# Designing a minibinder against Excisionase

Target, Excisionase: MEQIKLSEKAERALILSQLNENSAMIIDLDDVALILNCGYDYVQSKISKKPGFPEPVQGINGKSVLFKSGDVIRWVNRQARTRKN

Starting binder: QGLTVSKARLRRLLRPYRRFVIRQYYRALRIAAKEGGGSEEDVREYLRSRPKNFREIVEEIERKLQ

The two are predicted to dock like this:
């Protein structure tokens, strides 16, 4: 029984890759960057400002910008599908 | 404090993760091009901002499976 320890980044990325449009896991902008393979600054300045990008859910004290993962994934999926039609 | 998984389970996760990476790359590229009105500058900005996370994660997993 061989056990492998993954880095925290690899662990997080694998978890995020298994989420879907119905997922309730709360994620932040660093997680969005991992999902889309782009820089945090690009997510903050460009992705999060695009039309229809989900409204954040607020954390305690409002210090973190947080999202329901399913909403983000749904938004990403919808962007990719508009060309098909 | 990373995730500890069996080697067998990690092998089963790798192929779905590779597919996720490919899918997300094309989705992100379309998002950049579409929202910028097809702007080459927006696409270039996305490409400049893109870290090598997917490649690094895949390479880590492959190395640890050997």
């Amino acid at each position: 029984m061989e056990q492998i320890k993954l880095s925290e980044k690899a662990e997080r990325a694998l978890i995020l890759s298994q989420l879907n449009e119905n997922s309730a896991m709360i994620i932040d902008l660093d997680d969005v960057a991992l999902i889309l393979n782009c820089g945090y600054d690009y997510v903050q300045s460009k992705i999060s400002k695009k039309p229809g990008f989900p409204e954040p859910v607020q954390g305690i004290n409002g210090k973190s910008v947080l999202f329901k993962s399913g909403d983000v994934i749904r938004w990403v999926n919808r962007q990719a599908r508009t060309r098909k039609n | 404090q990373g995730l500890t998984v069996s080697k067998a389970r990690l092998r089963r996760l790798l192929r779905p993760y590779r597919r996720f990476v490919i899918r997300q790359y094309y989705r992100a590229l379309r998002i950049a091009a579409k929202e910028g009105g097809g702007s080459e500058e927006d696409v270039r900005e996305y490409l400049r901002s893109r870290p090598k996370n997917f490649r690094e994660i895949v390479e880590e997993i492959e190395r640890k499976l050997q």

All structures and binding outcomes here are computed predictions, not measurements.

## Trial 1: Phe54Tyr and Lys64Arg

Q: In the binder's third helix, Phe54 rests against target Asn37, while Lys64 touches target Ile4 and hydrogen-bonds to the Lys5 backbone. Would Phe54Tyr and Lys64Arg be worth keeping?

A: No, predicted binding declines sharply. The variant cannot be placed reliably on the target, so no contacts explain why such conservative mutations cost so much.

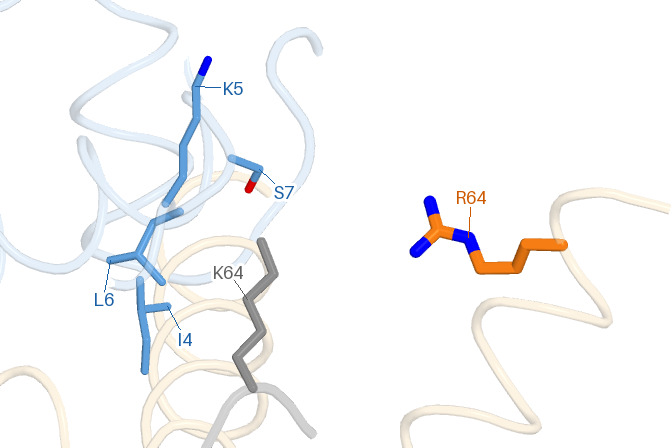
Lys64Arg overlaid on the parent's pose, with the old side chain gray, the new one orange, and target Ile4, Lys5, Leu6 and Ser7 blue. The close-ups each come from a single predicted structure, whose polar contacts are dashed; the discussion ignores those that don't recur across predictions.

## Trial 2: Lys7Phe and Tyr46Met

Q: First-helix Lys7 forms a salt bridge with target Glu2 and touches Ile4. Second-helix Tyr46 meets target Cys38 and Tyr42 and hydrogen-bonds to the Leu36 backbone. Do Lys7Phe and Tyr46Met loosen the predicted hold?

A: Yes, greatly, and no dependable pose emerges. Losing the tyrosine's ring and hydroxyl may matter, but neither mutation is tested alone.

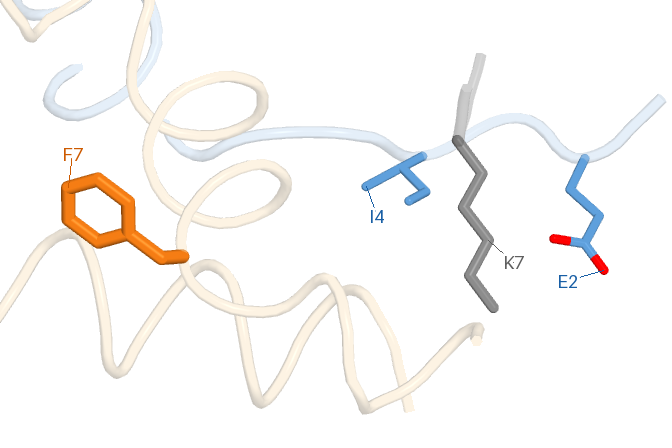
Lys7Phe overlaid on the parent's pose, near target Glu2 and Ile4.

## Trial 3: Ser6Arg and Ile57Ala

Q: Ser6, in the binder's strand, grazes target Glu2 and Gln3; third-helix Ile57 lies against target Lys9 and Ala10. Do Ser6Arg and Ile57Ala improve predicted binding?

A: No, it is far worse, with the modelled placement uncertain. Alanine may be too short to cover isoleucine's patch, though arginine could also interfere.

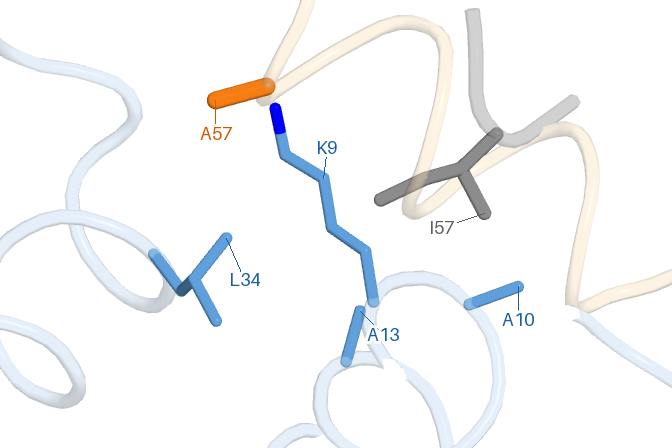
Ile57Ala overlaid on the parent's pose, near target Lys9, Ala10 and Ala13.

## Trial 4: Phe20Trp and Pro51Ser

Q: First-helix Phe20 contacts target Ser17 and Ile35, and loop residue Pro51 contacts target Asn37 and Cys38. Would Phe20Trp and Pro51Ser make the binder better?

A: Probably, yes: the predicted gain is large, and this becomes the parent sequence for subsequent trials. Trp20 meets the same partners with a larger ring. Ser51 still touches target Cys38 and hydrogen-bonds to Asn37 through both backbone and side chain. Serine supplies an amide hydrogen and a hydroxyl that proline lacks, which plausibly helps, although tryptophan may share the credit.

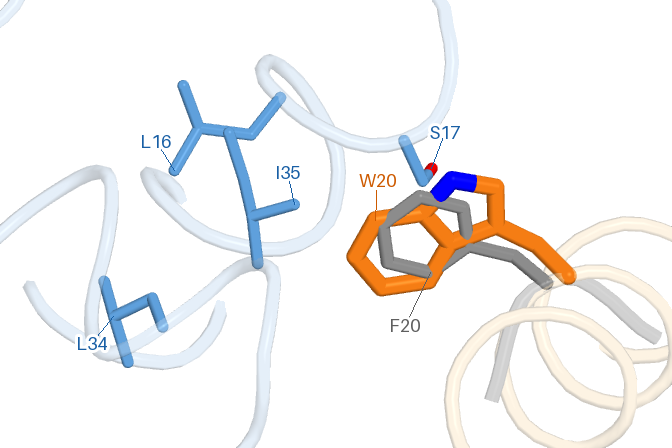
Phe20Trp beside target Leu16, Ser17, Leu34 and Ile35.

## Trial 5: Leu10Glu and Ile31Thr

Q: In the first helix, Leu10 sits against target Ile4 and Leu6, and Ile31 against target Lys50, Trp75, Val76 and Gln79. Is Leu10Glu with Ile31Thr an improvement over the parent sequence?

A: No, it is a large predicted step backward, without a trustworthy pose. These largely nonpolar patches probably cannot repay the cost of stripping water from a charge or hydroxyl.

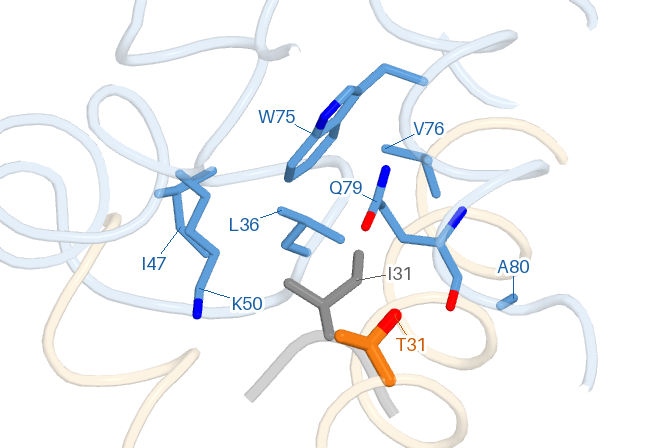
Ile31Thr overlaid on the parent's pose, near target Lys50, Trp75, Val76 and Gln79.

## Trial 6: Phe54Met and Glu60Ser

Q: In the third helix, Phe54 contacts target Asn37, and Glu60 hydrogen-bonds to the backbone and side chain of target Ser7. Would Phe54Met and Glu60Ser be worth adopting?

A: No, modelled binding falls steeply. Met54 reaches target Leu34, Ile35 and Asn37 but loses its backbone hydrogen bond. Ser60 makes no lasting contact, probably being too short, and binder Asn53 and Ile61 also lose contacts.

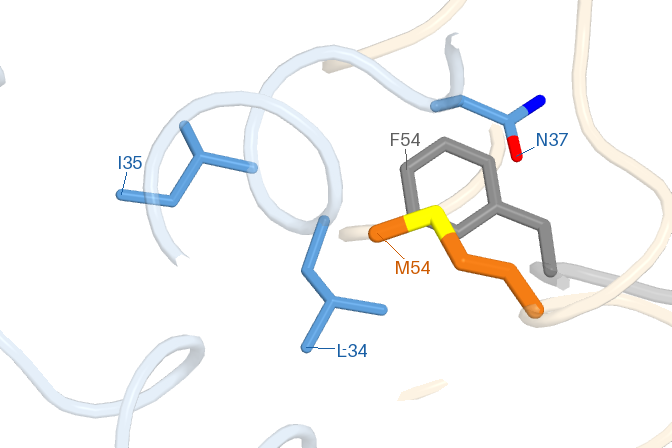
Phe54Met beside target Leu34, Ile35 and Asn37.

## Trial 7: Gln1Asn and Asn53Val

Q: The backbone of the binder's terminal Gln1 hydrogen-bonds to target Glu8. Third-helix Asn53 hydrogen-bonds to target Lys9 and, through its backbone, Asn37. Do Gln1Asn and Asn53Val reduce the predicted hold?

A: Yes, the computed hold is weaker. Asn1 touches target Glu8 and Val53 touches target Lys9 and Leu34, but those hydrogen bonds disappear. Valine's inability to accept a bond from lysine may contribute.

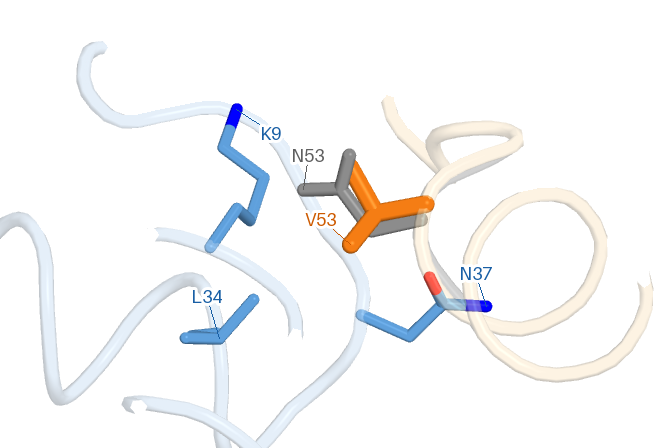
Asn53Val beside target Lys9, Leu34 and Asn37.

## Trial 8: Leu3Met and Ile31Val

Q: Strand residue Leu3 pairs backbones with target Leu6 and touches Glu11; first-helix Ile31 meets target Lys50, Trp75, Val76 and Gln79. Do Leu3Met and Ile31Val raise predicted binding?

A: Yes, predicted binding goes up, and both mutations enter the parent sequence. Met3 adds packing against target Leu6, perhaps through its flexible reach. Val31 stays nonpolar and keeps its contacts, apart from packing against target Lys50. Either mutation could supply the gain.

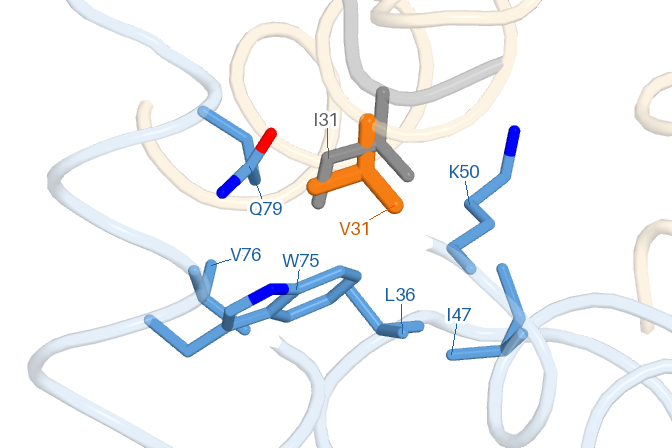
Ile31Val among target Lys50, Trp75, Val76 and Gln79.

## Trial 9: Ala28Trp and Ile57Trp

Q: First-helix Ala28 touches target Leu36, and third-helix Ile57 covers target Lys9, Ala10 and Ala13. Would Ala28Trp and Ile57Trp make a better binder?

A: Probably not; the prediction is much worse and settles on no reliable arrangement. One or both sites likely lack room for tryptophan.

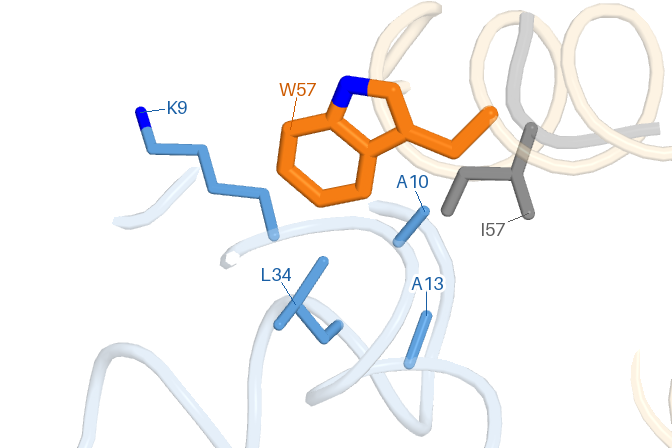
Ile57Trp overlaid on the parent's pose, near target Lys9, Ala10 and Ala13.

## Trial 10: Asn53Ser and Ile57Val

Q: Third-helix Asn53 contacts target Lys9, Leu34 and Asn37; one turn along, Ile57 meets target Lys9, Ala10 and Ala13. Does Asn53Ser with Ile57Val improve on the parent sequence?

A: No, it is predicted to be on par and is not kept. Ser53 preserves the hydrogen bonds, and Val57 still covers the target alanines. A new salt bridge from binder Glu56 to target Lys9 may offset the packing lost at target Lys9 and Leu34.

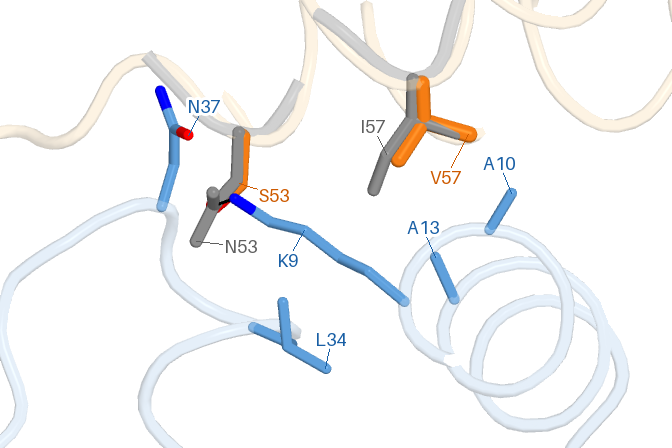
Asn53Ser and Ile57Val beside target Lys9, Ala10, Ala13 and Asn37.

## Trial 11: Ser51Gly and Glu60Tyr

Q: Loop residue Ser51 hydrogen-bonds to target Asn37 and touches Cys38; third-helix Glu60 hydrogen-bonds to target Ser7. Would Ser51Gly and Glu60Tyr be worth keeping?

A: No, expected binding declines. Gly51 retains only the backbone bonds. Tyr60 lies against target Leu6, Ser7 and Ala10, bonding to Ser7's backbone but no longer its hydroxyl, and binder Lys64 loses its bond to target Lys5. The added packing apparently fails to compensate.

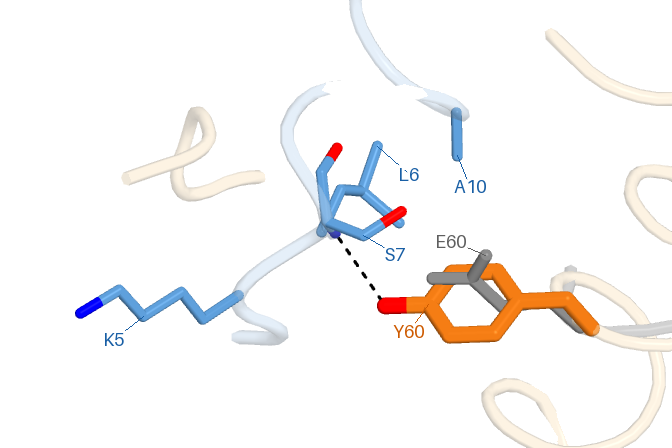
Glu60Tyr beside target Lys5, Leu6, Ser7 and Ala10.

## Trial 12: Glu35Tyr and Ser49Asp

Q: Loop residue Glu35 touches target Pro51. Second-helix Ser49 shares a backbone hydrogen bond with target Gly39 and rests on Tyr42. Do Glu35Tyr and Ser49Asp weaken the modelled hold?

A: Yes, the predicted loss is large. Tyr35 gains contacts with target Lys50 and Gln79, but Asp49 only skims the surface, and binder Val31 loses contact with target Lys50 and Val76. A larger, charged residue at 49 may prevent the backbones from approaching.

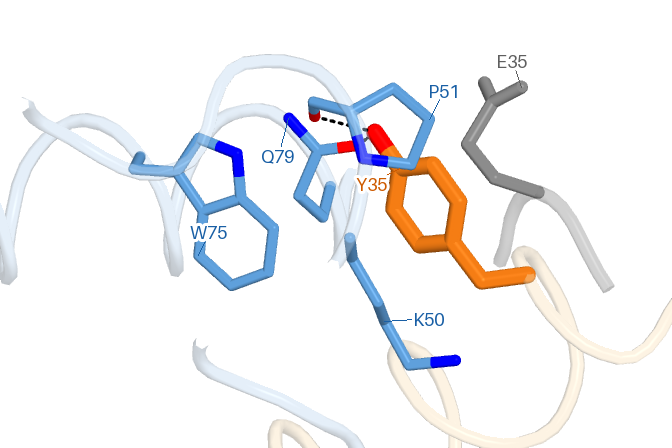
Glu35Tyr beside target Lys50, Pro51, Trp75 and Gln79.

## Trial 13: Lys7Arg and Tyr25Gln

Q: In the first helix, Lys7 now touches target Glu2 and Ile4 without a salt bridge, and Tyr25 brushes target Asn37. Do Lys7Arg and Tyr25Gln strengthen predicted binding?

A: No, the prediction hardly moves, so the parent sequence stays. Arg7 forms a salt bridge with target Glu2, while Gln25 has no consistent partner. Competition from water may leave that bridge worth little.

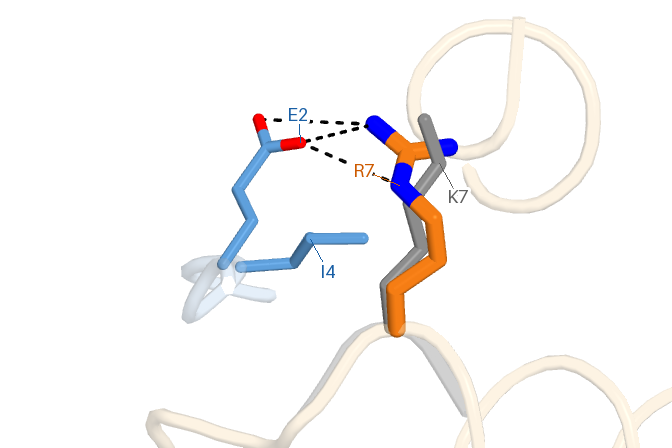
Lys7Arg beside target Glu2 and Ile4.

## Trial 14: Val5Ile and Leu13Ile

Q: Strand residue Val5 pairs backbones with target Ile4 and touches Leu6; first-helix Leu13 meets target Leu14. Would Val5Ile and Leu13Ile make the binder better?

A: Probably not; predicted binding looks unchanged, and neither is carried forward. The contacts persist, suggesting that these sites accept similar aliphatic side chains.

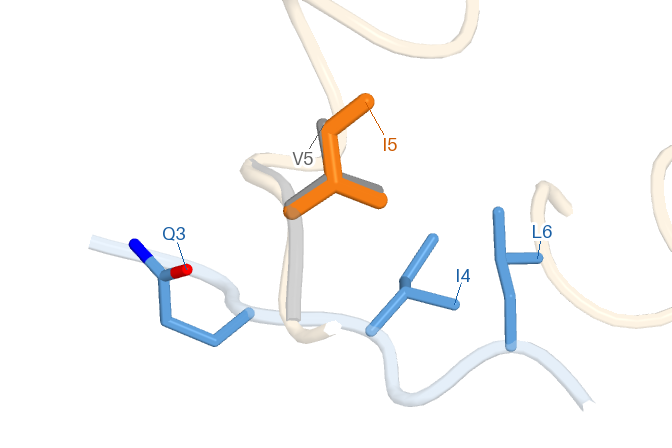
Val5Ile beside target Gln3, Ile4 and Leu6.

## Trial 15: Leu10Gln and Ser51Leu

Q: First-helix Leu10 nestles against target Ile4 and Leu6, while loop residue Ser51 hydrogen-bonds to target Asn37. Is Leu10Gln with Ser51Leu an advance on the parent sequence?

A: No, it is a major predicted setback, leaving the pose unresolved. Each mutation plausibly mismatches its site, putting a polar amide on a greasy patch and a bulky hydrocarbon where a hydroxyl bonds.

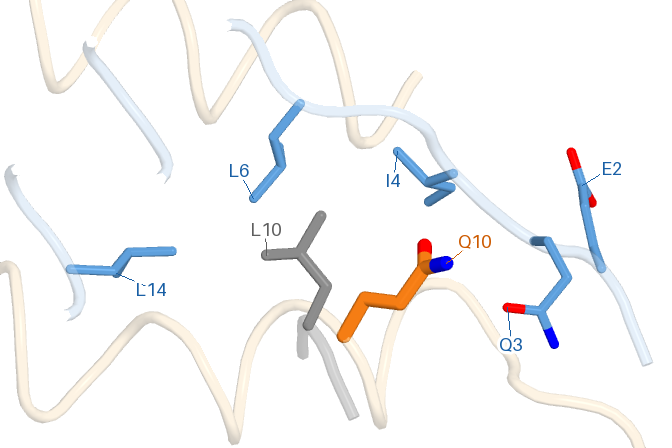
Leu10Gln overlaid on the parent's pose, near target Ile4, Leu6 and Leu14.

## Trial 16: Gln24Leu and Arg27Tyr

Q: In the first helix, Gln24 hydrogen-bonds to the backbone of target Ile35; Arg27 bonds to target Asn77 and lies along Val76 and Ala80. Would Gln24Leu and Arg27Tyr be worth adopting?

A: No, computed binding drops heavily. Leu24 touches target Ile35 and Val76, and Tyr27 touches target Val76, Gln79 and Ala80. However, the hydrogen bonds vanish and binder Ala28, Arg30 and Val31 lose contacts, suggesting that the polar side chains help seat this helix.

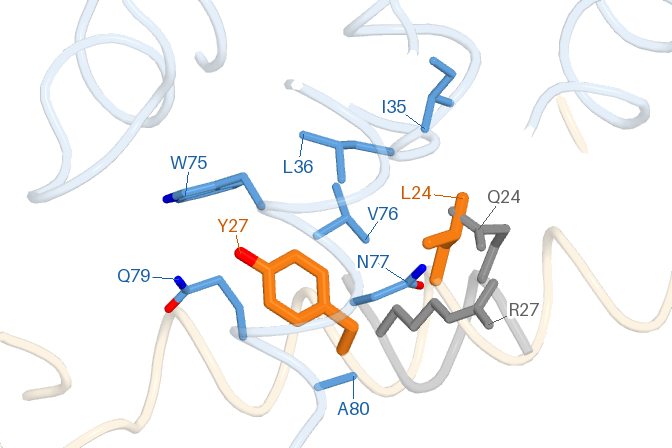
Arg27Tyr and Gln24Leu beside target Ile35, Val76, Asn77 and Ala80.

## Trial 17: Asp42Leu and Leu65Val

Q: Second-helix Asp42 just reaches target Tyr42, and third-helix Leu65 grazes target Ile4. Do Asp42Leu and Leu65Val reduce the predicted hold?

A: Yes, the modelled hold weakens. Leu42 remains marginal, Val65 has no stable contact, and binder Gln1 and Ser6 lose backbone hydrogen bonds. The mutated residues' own contacts do not explain the decline.

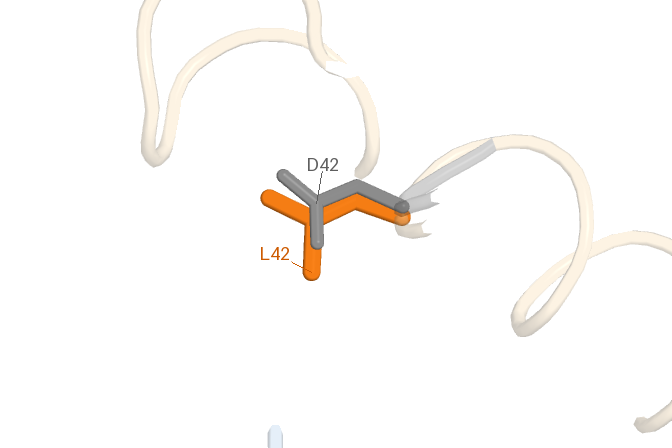
Asp42Leu, with no target residue near enough to draw.

## What Excisionase wants from a binder

The best design comes from trial 8. It carries Leu3Met, Phe20Trp, Ile31Val and Pro51Ser, has a confidently modelled interface, and is predicted to bind far better than the start.

Final binder: QGMTVSKARLRRLLRPYRRWVIRQYYRALRVAAKEGGGSEEDVREYLRSRSKNFREIVEEIERKLQ

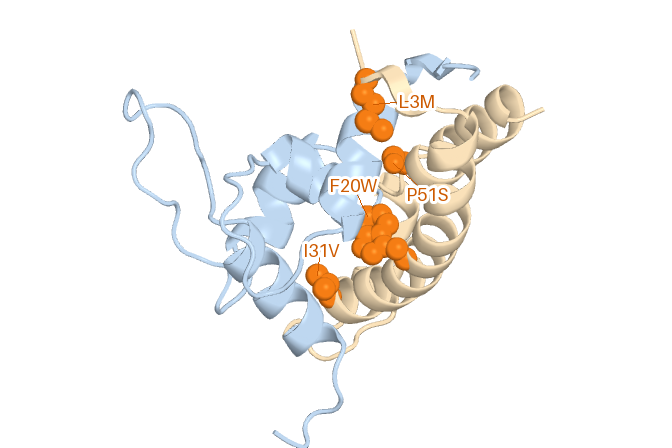
The final complex, with the target pale blue, the binder pale orange, and side chains differing from the start as orange spheres.

Because the mutations come in pairs, preferences at single positions are inferences. The predictions favor a binder strand paired with target Ile4 and Leu6, supported by nonpolar side chains at binder positions 3, 5 and 10. They favor modest aliphatic residues at 31, facing target Trp75 and Val76, and at 57, facing target Ala10 and Ala13. The best design also has aromatic rings at 20, 46 and 54.

Elsewhere, the predictions favor hydrogen bonding: binder Ser51 to target Asn37, asparagine or serine at 53 to target Lys9, Glu60 to target Ser7, Gln24 and Arg27 to target Ile35 and Asn77, and the backbone of a small Ser49 to target Gly39.

They argue against polar residues at binder position 10, tryptophan at 28 or 57, alanine at 57, and trading established hydrogen bonds for extra hydrophobic contact.